The target is a DUF4375 domain-containing protein from Lachnospiraceae.

Target sequence: MEFEQDYIMRMIKSIVSFFIKLITGKSDTVYELPSDGIYTPCDDIFARILSLANGGKINEAENLLYANVEPDSKDYLLMGLTFYSHINEYTDNFLSDHNYSRQEIQDGIIAFTKEFTIDEMNCLSLYQTLEEML

Starting minibinder: MYEEVKKLVEKMLEVDDEELEKILKNVEAFRPFWKLLFYFVLVLRNSKDKERDSELLIELLLDAFENLKEYKEKKEGEEEKEENN

Modelled complex:
Amino acid sequence: MEFEQDYIMRMIKSIVSFFIKLITGKSDTVYELPSDGIYTPCDDIFARILSLANGGKINEAENLLYANVEPDSKDYLLMGLTFYSHINEYTDNFLSDHNYSRQEIQDGIIAFTKEFTIDEMNCLSLYQTLEEML
Amino acid sequence: MYEEVKKLVEKMLEVDDEELEKILKNVEAFRPFWKLLFYFVLVLRNSKDKERDSELLIELLLDAFENLKEYKEKKEGEEEKEENN
């Protein structure tokens, strides 16, 4: 049990890294809020979902992320992957205390990435028929 | 270990879906993520840059094996030290 949860956390880190390398090439790029405080709509969403999740409203943060998806935006995809990486740093107890789980992070990443139609993700859209396997 | 994982990825790309599922469910390092890994193998079959994407999957599987091995070794080592007291 504890072993499986710890392993799942480490693998989710690897999965997020895989997706980031796939969409950005070879850089270790994460989404960051601009230091000058001039926010785009994507920046506003990122700040809001981080605030919600850190406050324990993890499902509400995820719902907000999904509600505003821009299917052709690499920046939005990178922002959402960064969000999942952030909540993967939470403890199992924090996740479960707030009606969430480490398994739901994995499921959420899969469902989230399916919303996108950018060229780097085109092979993933070919496999939307795999929903019955998830 | 790289060559072993590379051969495993090549095998996973060759086998039919039923055998692929069996491999992913029976390998301890992959079992918790078997659906995601199945998905990535199918993605590789249609990749625009199969060589690059295969290398990314090899790296992911290497990470999976290394993470599992390190966790098991640390857990076993801690238990042995505590038992000796």

All structures and binding effects described here were predicted by computation, not measured.

## Design 1: A29->S/R45->G/L56->R

In the A29->S/R45->G/L56->R variant, the binder's predicted hold on the target was far weaker, and no reliable pose emerged. Binder L56 had rested against target F18 and K21, so arginine may have put an unwelcome charge beside a ring and a lysine. Glycine at 45 could also have destabilized the binder's third helix.

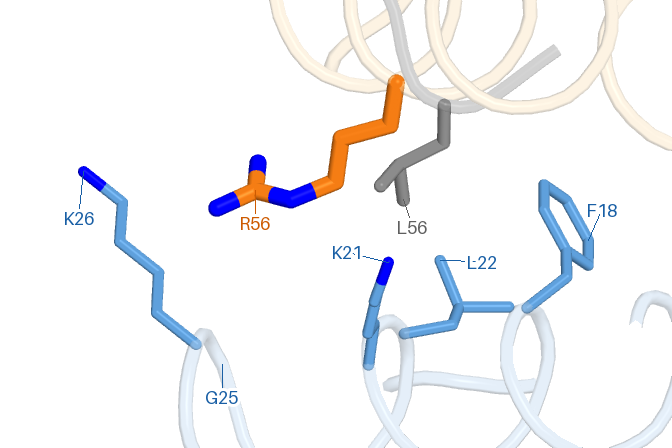
L56->R overlaid on the parent's pose, with the old side chain gray, the new one orange, and target residues including F18 and K21 blue. Only one of the repeated predictions is pictured each time, with dashes for its possible hydrogen bonds; a bond that most other predictions lack is treated as absent in the text.

## Design 2: L60->K/D63->P/Y71->V

The binder with L60->K/D63->P/Y71->V was expected to bind far less avidly than the parent sequence, and could not be placed with confidence. Binder L60 had lain against target S14 and I15, and Y71 against target F3. A buried lysine, a proline within the fourth helix and a lost ring were all plausible causes.

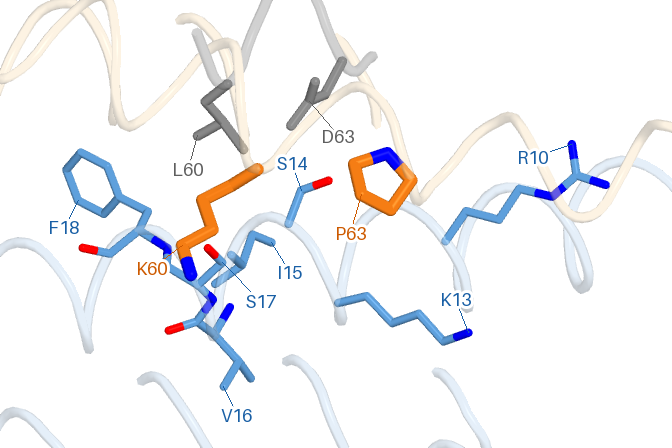
L60->K/D63->P overlaid on the parent's pose, near target R10, S14 and I15.

## Design 3: A29->L/F40->I

The A29->L/F40->I variant was predicted to bind far better and became the parent sequence. Binder I40 kept phenylalanine's contacts with target F18 and F19 and added I15. Binder L29 retained a backbone hydrogen bond to target Y7 while also packing against it. Nearby, binder Y39 gained target I110 and K114, suggesting that the third helix sat more snugly.

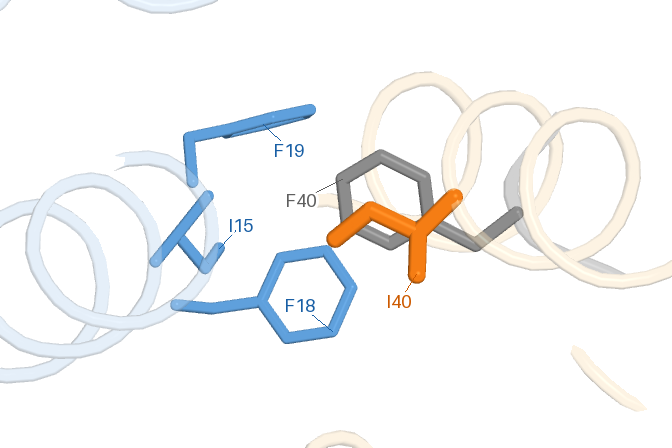
F40->I beside target I15, F18 and F19.

## Design 4: L36->I/N67->K

The model said L36->I/N67->K greatly weakened the interface, leaving no trustworthy pose. Binder L36 had nestled among target I15, Q106, I109 and I110, while binder N67 had hydrogen-bonded to target R10. Lysine might have repelled that arginine, though this design alone could not separate the mutations.

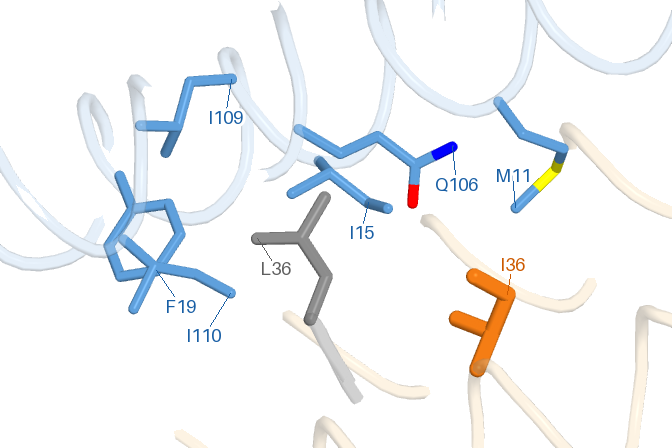
L36->I overlaid on the parent's pose, among target I15, Q106, I109 and I110.

## Design 5: R52->F

The binder was altered by R52->F, and its predicted grip stayed about as it was. Arginine had only grazed target L22 and G25. Phenylalanine settled against G25, while binder F38 lost target L130. The mutation was not kept.

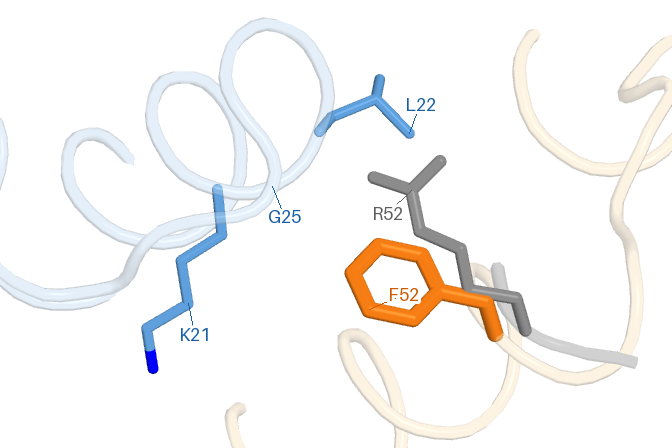
R52->F near target K21, L22 and G25.

## Design 6: Y39->T/R52->Q

Y39->T/R52->Q sharply weakened predicted binding, and the pose became uncertain. Binder Y39 had touched target F19, I110 and L124 and hydrogen-bonded to T113 and the K114 backbone. Threonine is too short to span that site, making it the likelier cause, especially as position 52 had already tolerated a substitution.

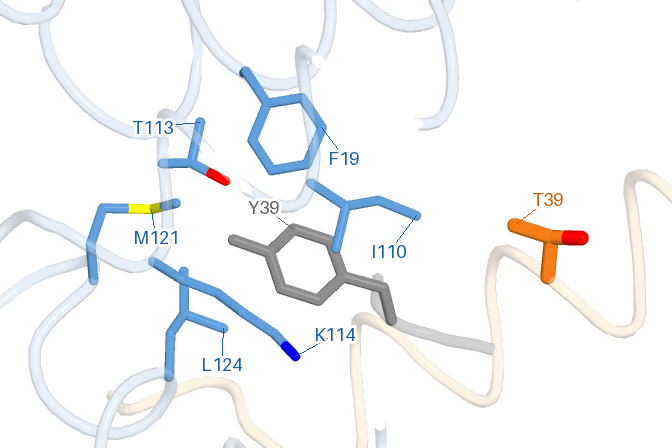
Y39->T overlaid on the parent's pose, near target F19, I110, T113 and K114.

## Design 7: F33->Q

In the F33->Q variant, the modelled hold was far weaker, with no dependable pose. From a binder loop, F33 had reached target Y7, M11, I15 and Q106. This largely hydrophobic patch probably needed a ring's broad surface, which polar glutamine could not supply.

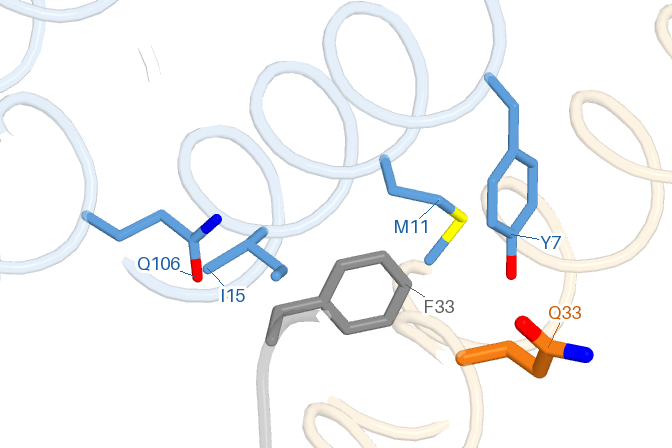
F33->Q overlaid on the parent's pose, near target Y7, M11, I15 and Q106.

## Design 8: L36->I/E78->K

The binder with L36->I/E78->K was expected to bind more avidly than the parent sequence, and both mutations were carried forward. Binder I36 kept leucine's partners. Binder K78 still touched target F3 and added a salt bridge to target E2, a plausible source of the gain. Isoleucine's acceptance here also pointed to N67->K as the trouble in design 4.

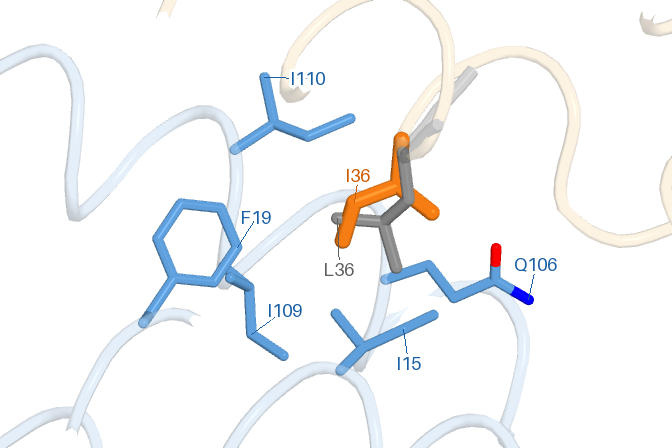
L36->I among target I15, Q106, I109 and I110.

## Design 9: L29->A

The L29->A variant bound better in the prediction, so alanine returned to the parent sequence. It only brushed target Y7, but binder L60 gained target M11 and binder D63 formed a hydrogen bond to target S14. The smaller residue may have let the fourth helix settle closer. In hindsight, F40->I probably drove the gain in design 3.

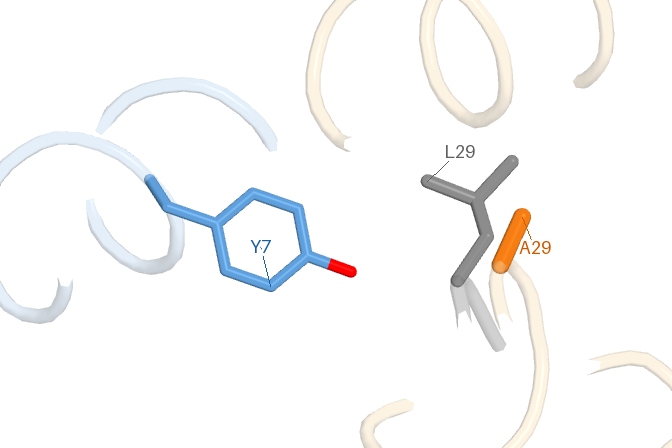
L29->A beside target Y7.

## Design 10: L56->F/E70->Q

According to the model, L56->F/E70->Q severely weakened the interface, and no convincing pose remained. Binder L56 had fitted against target F18, K21 and L22, where phenylalanine may have been too bulky. Glutamine also removed the charge behind binder E70's salt bridge to target R10. Either could have been responsible.

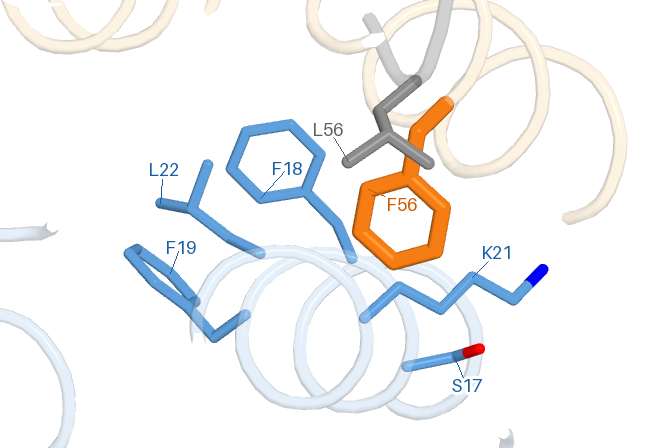
L56->F overlaid on the parent's pose, near target F18, K21 and L22.

## Design 11: F33->H/Y39->E

The binder received F33->H/Y39->E, and its computed grip loosened greatly. Binder H33 kept target M11 but lost Y7 and I8. Binder E39 made a salt bridge with target K114, yet gave up tyrosine's hydrogen bonds and its packing against target F19, I110, M121 and L130. The new charge pair apparently could not offset the combined losses.

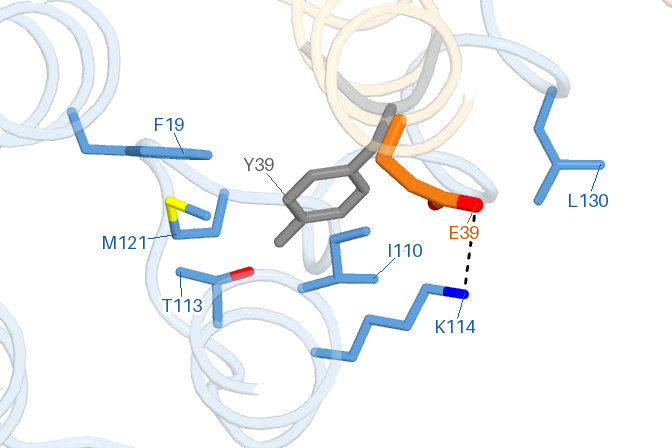
Y39->E among target F19, I110, T113 and K114.

## Design 12: D53->A

D53->A had essentially no effect on predicted binding, and the parent sequence stayed. Binder position 53 let go of target L22, and binder Y39 lost target M121, so both contacts seemed dispensable.

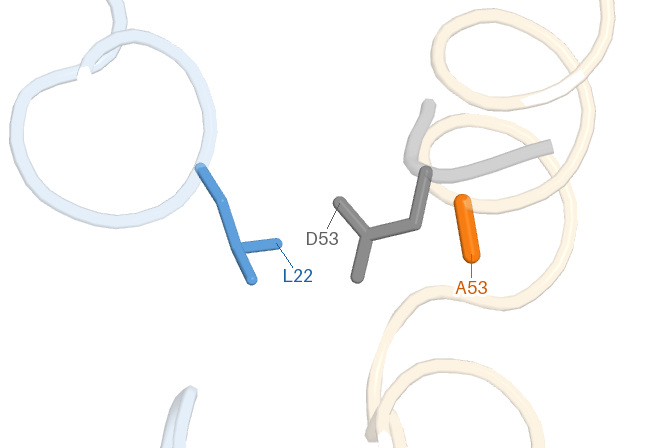
D53->A beside target L22.

## Design 13: F33->W/V43->I

In the F33->W/V43->I variant, the predicted hold was about unchanged. Binder W33 covered the same target Y7, I8 and M11, binder I43 stayed on target M121, and binder I36 gained target F19. Both mutated sites appeared to accept a larger side chain of similar character, but neither mutation was adopted.

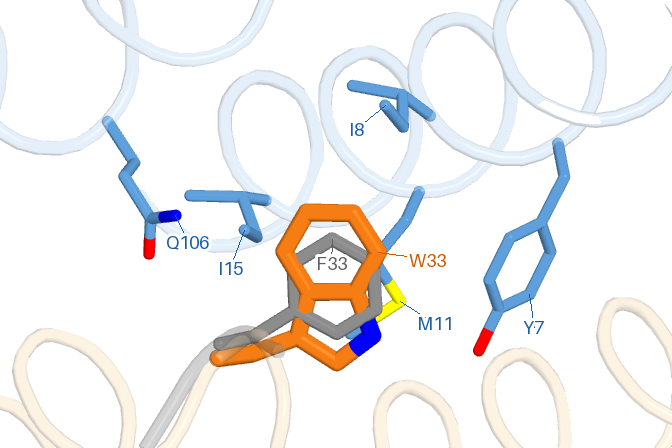
F33->W near target Y7, I8 and M11.

## Design 14: L44->V/D53->A/N67->L

The binder with L44->V/D53->A/N67->L was predicted to bind more avidly than the parent sequence and replaced it. Where binder N67 had touched only target Y7, leucine also reached R10 and M11. Binder V44 stayed on target F18, and binder R52 gained a hydrogen bond to the target's K21 backbone. As D53->A alone had been neutral, wider nonpolar packing at 67 was a reasonable explanation, though L44->V may have contributed.

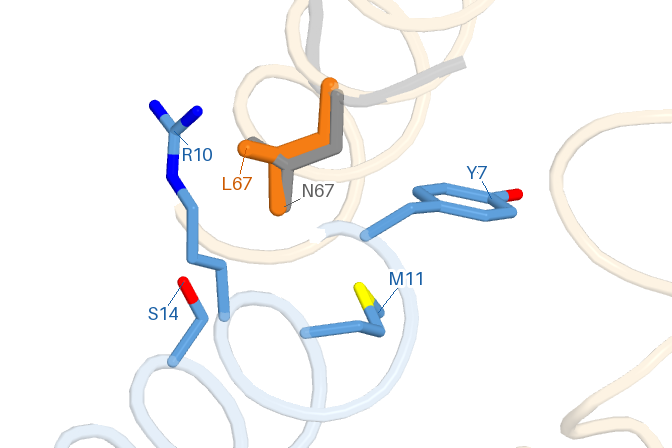
N67->L beside target Y7, R10 and M11.

## Design 15: L37->Y/A64->R/L68->P

The L37->Y/A64->R/L68->P variant was computed to bind far worse. Binder Y37, like leucine, only skimmed target M11. Binder R64 added a hydrogen bond to target Y7, but binder F33 lost that tyrosine and binder L60 lost target M11. Arginine may have crowded the site, and proline, though still touching target Y7, may have distorted the fourth helix.

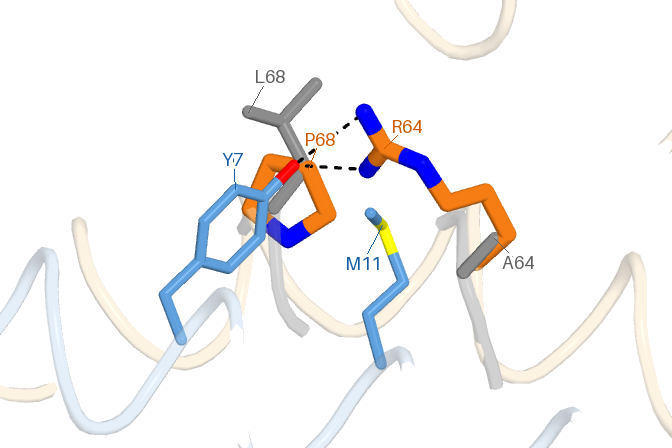
A64->R/L68->P beside target Y7 and M11.

## Design 16: K48->A/D63->G

The model indicated that K48->A/D63->G greatly weakened the interface. Binder K48's salt bridge to target D119 disappeared, as did binder D63's hydrogen bond to target S14 and binder K78's contact with target F3. The polar links may have mattered, or glycine may have made the helix too flexible.

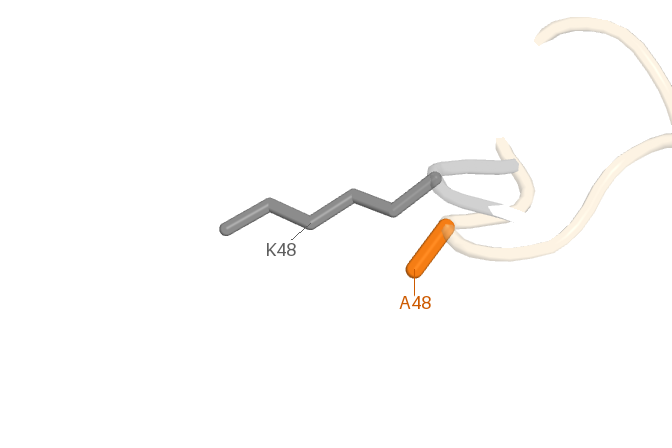
K48->A with the parent binder overlaid on the new pose and no target residue near enough to draw.

## What the target wants

The best design overall was design 14, carrying L36->I/F40->I/L44->V/D53->A/N67->L/E78->K relative to the starting sequence and predicted to bind far better than it.

Final sequence: MYEEVKKLVEKMLEVDDEELEKILKNVEAFRPFWKILFYIVLVVRNSKDKERASELLIELLLDAFELLKEYKEKKEGKEEKEENN

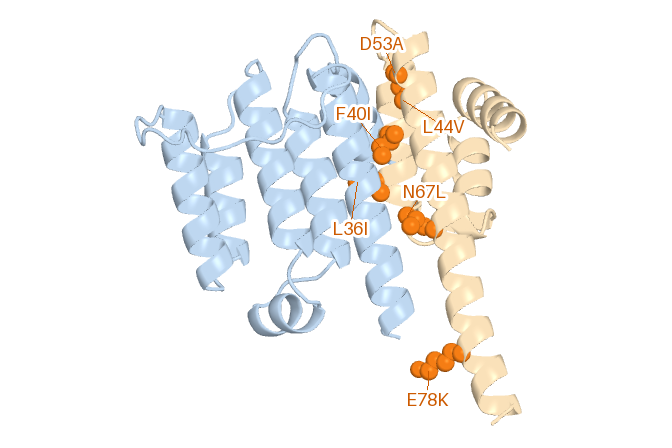
The final complex, with the target pale blue, the binder pale orange and side chains that differ from the start as orange spheres.

The predictions favored hydrophobic coverage of the target's helical face at Y7, M11, I15, F18 and F19, extending to I110. On the binder, that meant phenylalanine or tryptophan at 33, tyrosine at 39 for both packing and hydrogen bonds, and aliphatic side chains at 36, 40, 56, 60 and 67. Around this core, the favored design paired binder K48, D63 and E70 with target D119, S14 and R10, respectively.

The predictions disfavored polar replacements at 33, short side chains at 39, positive charges at 56, 60, 64 or 67, loss of the surrounding polar links, and proline or glycine within helices. Only the warning at 33 rested on a single mutation; the others were inferred from mutations made together.